Designing an antibody Fv against an AIG2-like domain protein

A lysine on one of the target's strands marks this site, touched by both the heavy chain (HC) and the light chain (LC) of the starting antibody Fv. The target is a gamma-glutamylcyclotransferase AIG2-like domain-containing protein from Candidatus Pelagibacteraceae.

Target sequence: MIKALFVYGSLQPGAENEKYLKHIKGSWKEGYVLGNLVTEGWGSKIGFPVIRLNNKGDQIKGWLLESDELDRNWKMLDEFEGEEYKRSVTDIYLKDGSKQLAYIYELNE

Starting Fv: VH: QVQLVQSGAELKKPGASVKLSCKASGYTFTDDSISWVKQATGQGLEWIGEISPSNGGTYYNEKFKGRATLTADKSTSTAYMELRSLRSEDSAVYFCARESKLYYFDIWGTGTTVTVSS VL: DIQMTQSPSSLSASVGDRVTITCKASDHVFNELAWYQQKPGQAPRLLISGASKLETGVPSRFSGSGTGKDYTLTISSLQPEDFATYYCQQNVIVNFTFGGGTKVEIK

A model of the two together, with the target as the first chain:
């Protein structure tokens, strides 16, 4: 069971919407995901980053939140991200050389 | 006050190695990544890589991968960069910098000049 | 890698002038852009993060703006201590890249 969320936009620690994750007890680790930031669509037009996952894409830095509390927060997070995003699973590459499966909000095509 | 104090100037011959130090003070060393940045004389800035002192994890600019090695010593709050197989184009000032949570370099070290001459 | 192109590469200005420096990215950087100031013989200093957020202790005459690929640093009234080289930097994708710099000199 996956108990991790990777964030790469406004939900990151120190970013403008960090408040939506601040109440969740867990650990944070730096990492990256492979993909391409979308230059078209609603998110890019208003300046929010949206990724299209791609194993041959760019290294998009972000933060991995590991928490047992994510299960009770998925509904709120899905509503915050809205219909432009879908929650998917992908590999996250950590600084220690390991990789880990986590949820991520990617472009909903 | 937050500071990054770097080691003194180095004069090296081609083919040698150099190990530069960056001592942090005024904050919790393991909280933030340390990046290294090259500035050749009269040239711009080039990111070399970064290290997370808490676990020793690193990311490298592909251009420097294989020649640069980043390490950190938690007990002395000191980050290190070793650059091997030096060439004349490695002559530069090398900065360490603290990386904020959103990847901005908010505190910079004093810089170390490396001169490689035959 | 995202290439960062600054314009102009140098300029001459007088104290009190309004100075504008531009930074063009080869791809969208989504406001993940910094501006640094560097004086001769010194380390760079972070002025602006997130394209427009003024860092603590930076005078209010400095401002940043822009979106997408095009960003601007403005100094509203140039002061003697502002003669320096200015760099933009993207931090949206790995291999963080800097612009080539803009040297602001005394006219």

That lysine is target K61, with numbering sequential along each chain rather than by an antibody scheme. All structures and binding outcomes here are computed, not measured. Each mutant is compared with the parent sequence, meaning the best design up to that point.

Mutant 1. The binder bearing LC F30W is predicted to engage the target less tightly than the parent sequence does. The phenylalanine rests on target L37, V38, S44 and P49, and tryptophan adds T39, G47 and F48. The wider contact does not explain the loss, though the larger ring may fit awkwardly.

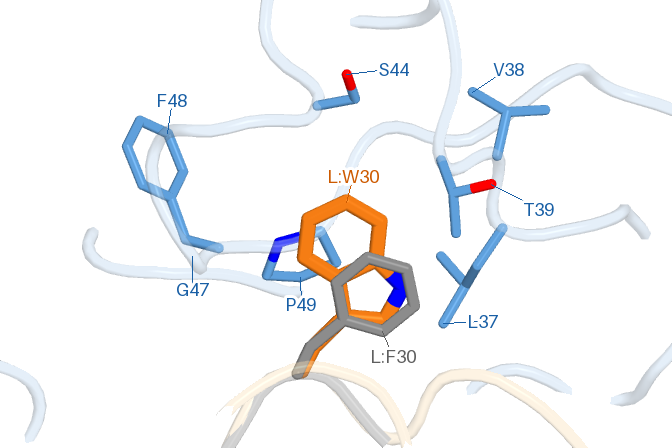
LC F30W beside target L37, F48 and P49, with the old side chain gray, the new one orange and target residues blue. These views use one predicted model apiece and draw its polar contacts as dashes; the discussion ignores those that don't recur across predictions.

Mutant 2. The modelled interface for LC E32R + LC V92I is likely better than the parent's. Arginine grazes target Y8 and Q12, where glutamate had no steady partner, and isoleucine settles on target L37 and P49, where valine made only glancing contacts. Fuller hydrophobic packing may help, but the two effects cannot be separated. Both substitutions are carried forward.

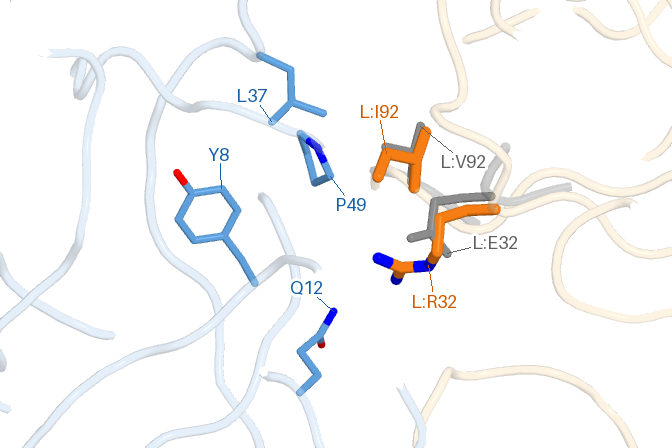
LC E32R + LC V92I with target Y8, Q12, L37 and P49.

Mutant 3. With HC Y103F, predicted binding comes out stronger than for the parent. Tyrosine hydrogen-bonds to target Q12, W63 and the G62 backbone, whereas phenylalanine lies against E30, K61, G62 and W63. LC R32 and LC I92 also gain hydrogen bonds to the backbones of target Y8 and K61, respectively. Removing the hydroxyl may let the Fv seat better, and the substitution is kept.

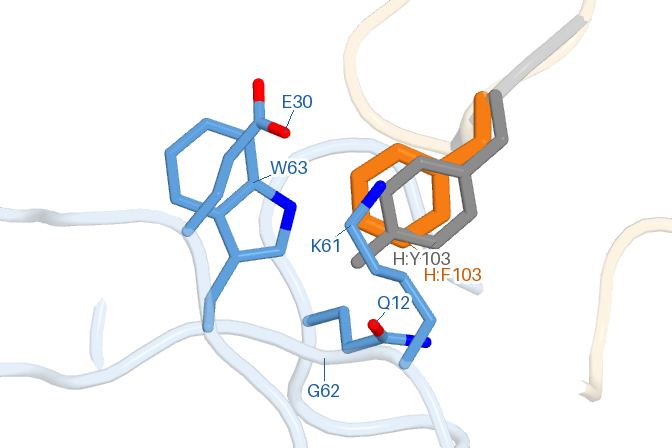
HC Y103F among target Q12, E30, K61, G62 and W63.

Mutant 4. HC Y59F + HC L102Y is predicted to be affinity-reducing. HC F59 keeps the ring contacts but loses the hydrogen bonds to the backbones of target Y32 and Y93. HC Y102 touches target Q12 and A15 but gives up G14. Either loss could be responsible.

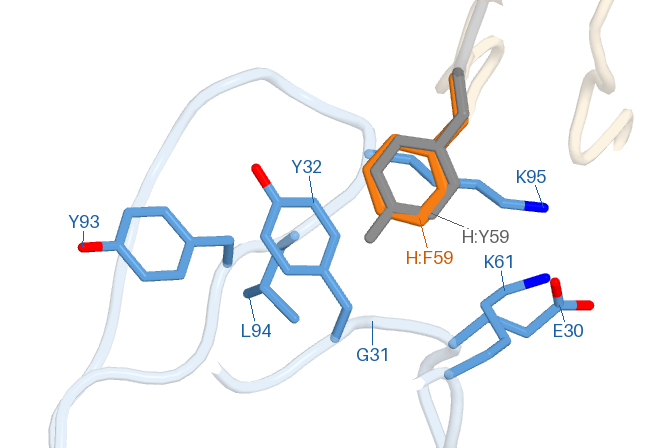
HC Y59F near target Y32, K61, Y93 and K95.

Mutant 5. HC S33Y seems, in the model, to diminish affinity greatly. Serine hydrogen-bonds to target E30 and K95, while tyrosine only leans on K61 and K95. HC E50 also loses its salt bridge to target K95, which suggests that the ring disrupts a compact polar network.

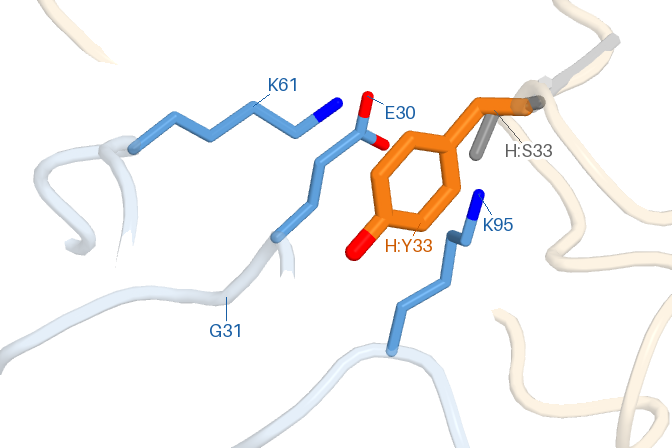
HC S33Y with target E30, K61 and K95, the old binder laid onto the new pose.

Mutant 6. The binder bearing LC I93G is expected to engage the target about as tightly as the parent, which is retained. Isoleucine's packing against target L37 and D58 gives way to faint contact with Q59 and K61. That packing apparently adds little, or new contacts by neighbouring LC V94 compensate.

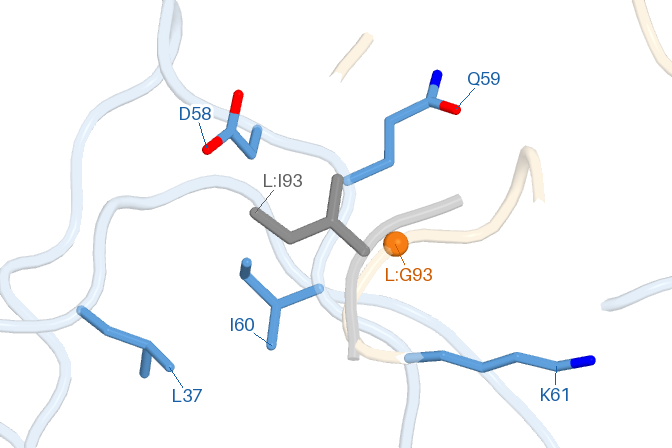
LC I93G near target L37, D58, Q59 and K61.

Mutant 7. The computed interface for HC Y59F + HC F103N is likely worse than the parent's. HC F59 again lacks the hydrogen bonds to the target backbone. Asparagine gains a hydrogen bond to target E30 but surrenders the ring's packing on K61, G62 and W63. Both substitutions plausibly carry a cost.

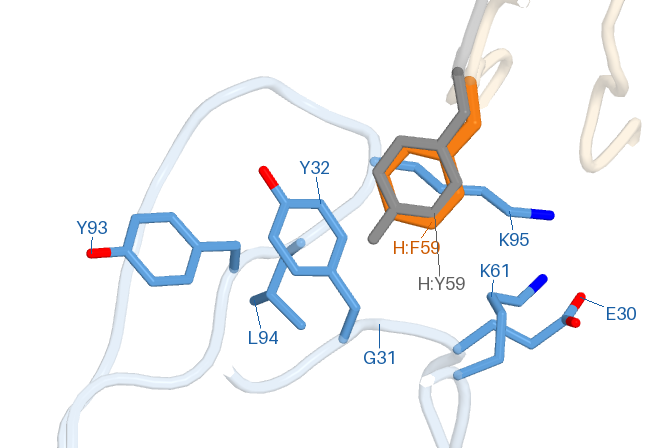
HC Y59F facing target G31, Y32, Y93 and L94.

Mutant 8. With LC F96W, modelled binding comes out weaker than for the parent. Tryptophan presses on target K61, which phenylalanine only brushes, but the hydrogen bonds from HC S52 and HC T58 to target K95 disappear. Extra bulk at one lysine may shift the grip on the other.

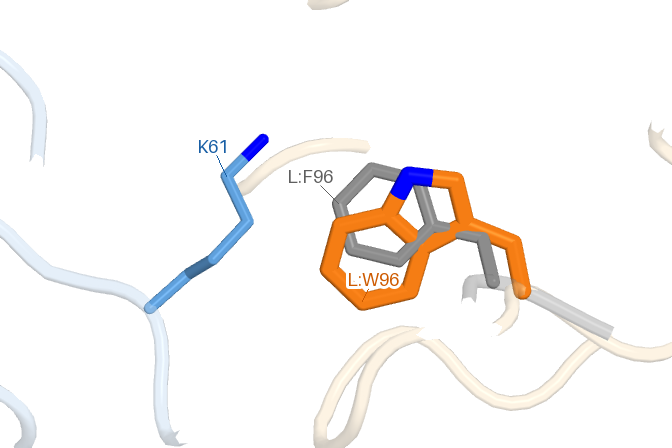
LC F96W beside target K61.

Mutant 9. The prediction for HC L102R is reduced affinity. Arginine stays against target G14 and A15 and forms a salt bridge with E16, but loses leucine's contact with Q12. A surface salt bridge may not repay the cost of desolvating and ordering a long, charged side chain.

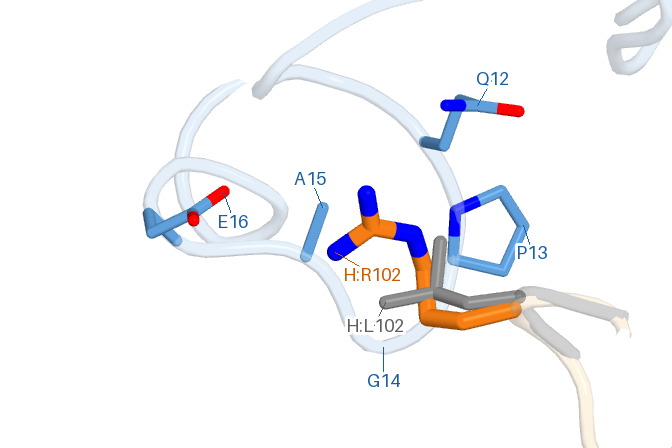
HC L102R along target Q12, G14, A15 and E16.

Mutant 10. LC I93L seems to enhance predicted affinity. Leucine keeps target D58 and exchanges L37 for I60, while LC V94 gains packing on target Y32 and Q59. Moving the side chain's branch away from the backbone may fit this strand better. The substitution joins the parent sequence.

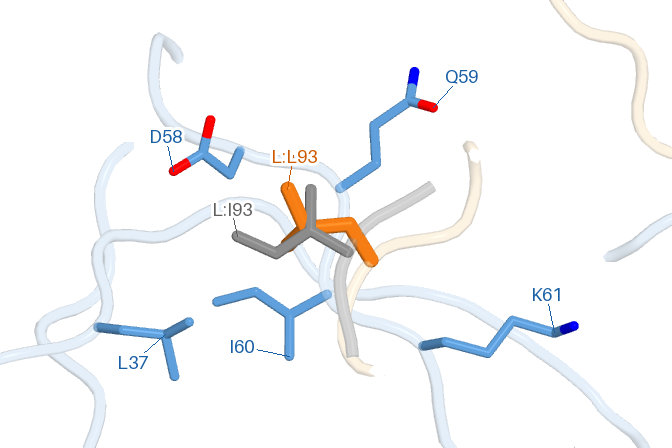
LC I93L with target L37, D58, Q59 and I60.

Mutant 11. The binder bearing HC Y59D is predicted to hold the target less tightly than the parent does. Tyrosine lies across target G31, Y32, K61, L94 and K95 and hydrogen-bonds to the backbone, whereas aspartate scarcely reaches Y32, K61 and K95. The salt bridge from HC E99 to target K61 also goes. A negative charge near the lysines appears a poor replacement for the ring.

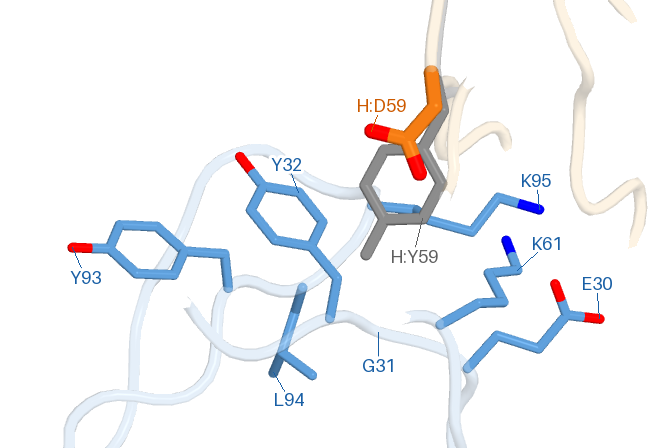
HC Y59D near target Y32, K61 and K95.

Mutant 12. The modelled interface for LC L93Y is likely equal to the parent's, so leucine stays. Tyrosine keeps target D58 and I60 and adds L37. Offsetting this, perhaps, HC E99 loses its salt bridge to target K61 and LC F30 leaves target F48.

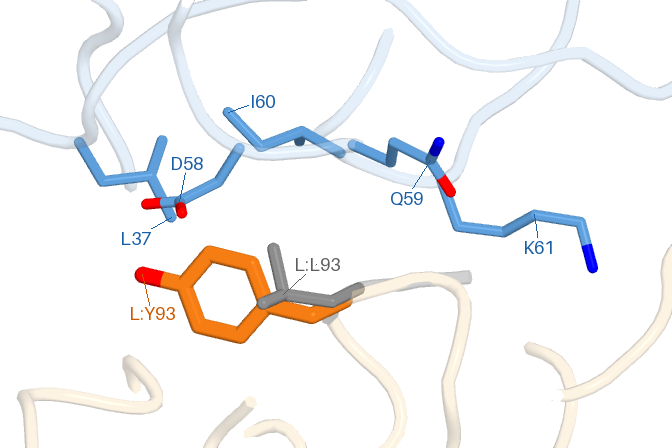
LC L93Y beside target L37, D58 and I60.

Mutant 13. With HC T58D, computed binding comes out about equal to the parent's, and threonine is retained. Both residues make a backbone-to-backbone hydrogen bond with target K95, which probably explains why the side chain matters little.

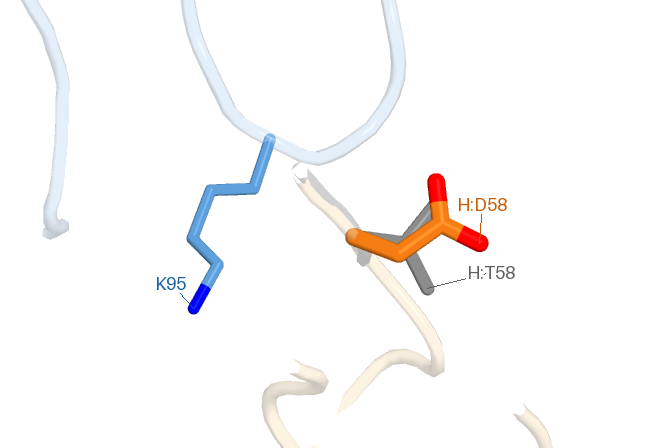
HC T58D next to target K95.

Mutant 14. LC F30V is predicted to be affinity-neutral and is not adopted. Valine preserves the contacts with target L37, F48 and P49 and adds G47. Read alongside the tryptophan mutant, this suggests that a modest hydrophobic side chain is enough here.

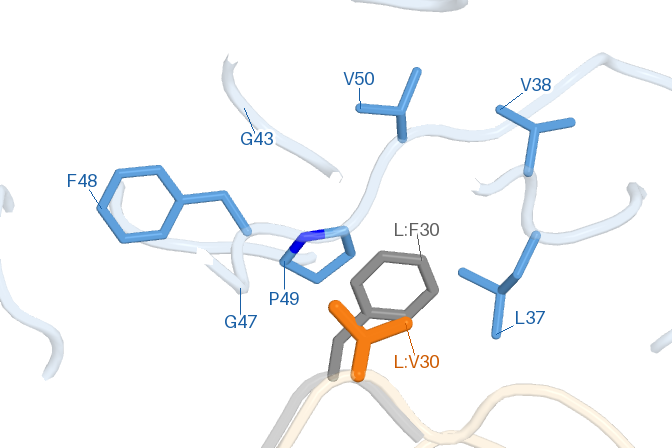
LC F30V against target L37, G47, F48 and P49.

Mutant 15. HC E99Q + LC R32Q seems to leave modelled affinity intact, and the parent stands. HC Q99 loses both a salt bridge to target K61 and a repulsion from target E30, effects that may cancel. LC Q32, like arginine, only skims the target around Y8 and Q12.

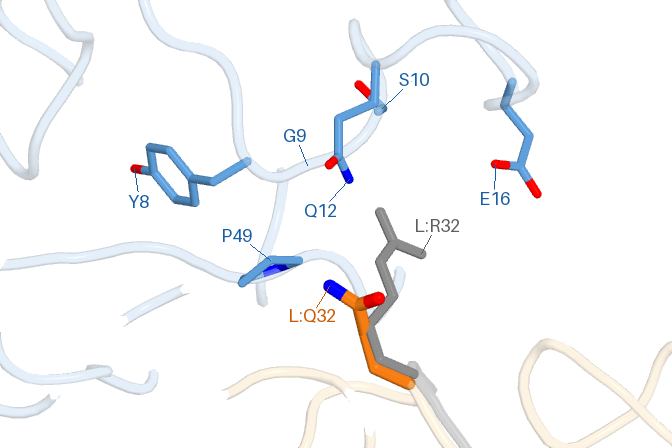
LC R32Q near target Y8, G9, Q12 and P49.

Mutant 16. The binder bearing HC Y59R + HC F103I is expected to engage the target far less tightly than the parent does. Arginine pairs with target E30 but sits close to positive K61 and loses packing on G31 and L94. Isoleucine no longer reaches target G62. HC S33, HC S52 and HC E99 also lose polar links to target E30, K95 and K61, respectively, so the pair seems to unsettle the surrounding network.

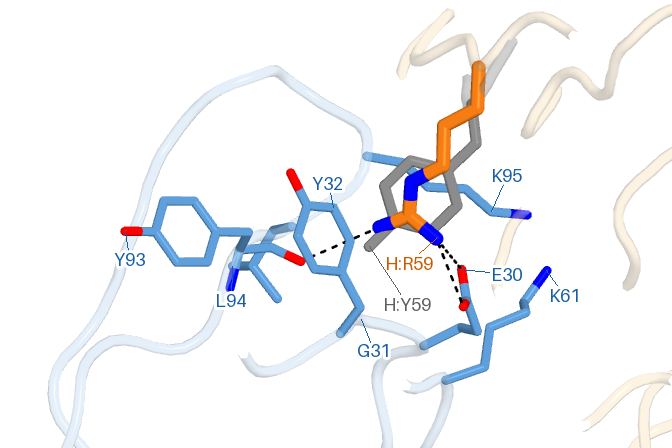
HC Y59R among target E30, Y32, K61 and K95.

Mutant 17. The predicted interface for LC R32H + LC I92Y is likely worse than the parent's. Histidine trades faint contacts around target Y8 for one at L37. Tyrosine hydrogen-bonds to target D58 and the L37 backbone, but isoleucine's backbone pairing with target K61 is lost. That loss may outweigh the gains, although neither substitution is tested alone.

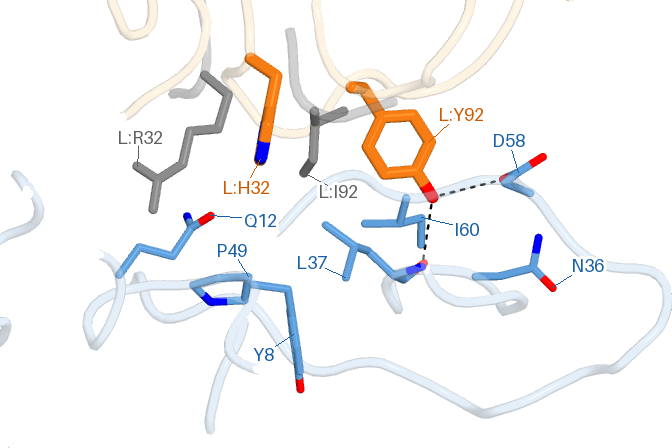
LC R32H + LC I92Y with target Y8, L37, D58 and I60.

Mutant 18. With HC S52F + LC I92F, computed binding comes out far weaker than for the parent. HC F52 forfeits serine's hydrogen bond to target K95 and hardly contacts it. LC F92 keeps target L37 and the K61 backbone pairing while adding P49 and I60. The contacts point toward the lost serine, but bulk at LC 92 may also contribute.

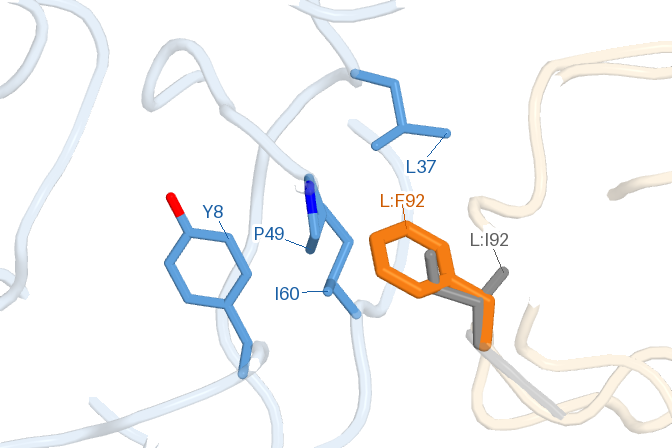
LC I92F beside target L37, P49 and I60.

The best design overall is mutant 10, which carries HC Y103F + LC E32R + LC V92I + LC I93L and is predicted to bind far better than the starting Fv.

Final Fv: VH: QVQLVQSGAELKKPGASVKLSCKASGYTFTDDSISWVKQATGQGLEWIGEISPSNGGTYYNEKFKGRATLTADKSTSTAYMELRSLRSEDSAVYFCARESKLFYFDIWGTGTTVTVSS VL: DIQMTQSPSSLSASVGDRVTITCKASDHVFNRLAWYQQKPGQAPRLLISGASKLETGVPSRFSGSGTGKDYTLTISSLQPEDFATYYCQQNILVNFTFGGGTKVEIK

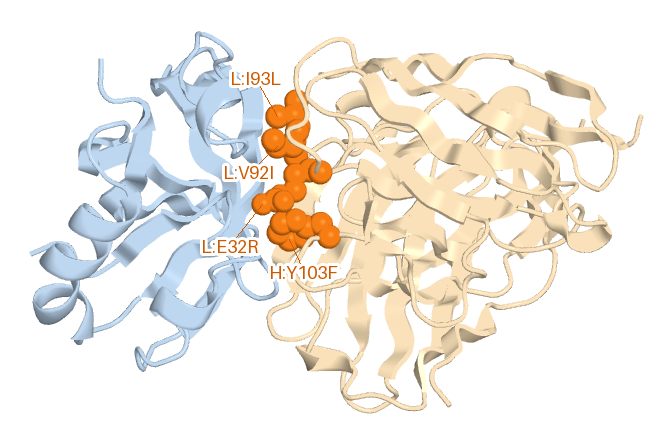
The final complex, with the target pale blue, the binder pale orange and the side chains that differ from the start as orange spheres.

The predictions favor a binder that surrounds target K61 and K95 without crowding them. Small polar side chains at HC 33 and HC 52 hydrogen-bond to target K95, HC E50 forms salt bridges to both lysines, and HC 58 contributes through its backbone. Tyrosine is favored at HC 59, where it offers both packing and hydrogen bonds, while HC 103 prefers phenylalanine and HC 102 does best with leucine.

On the light chain, the predictions favor hydrophobic side chains against target L37, P49 and I60. These are isoleucine at LC 92, with its backbone paired to target K61, leucine or tyrosine at LC 93, and phenylalanine or valine at LC 30. A positive charge at LC 32 appears dispensable. They disfavor tryptophan at LC 30 or LC 96, arginine at HC 102, charged replacements for HC Y59 and, especially, aromatic rings in place of the serines beside target K95.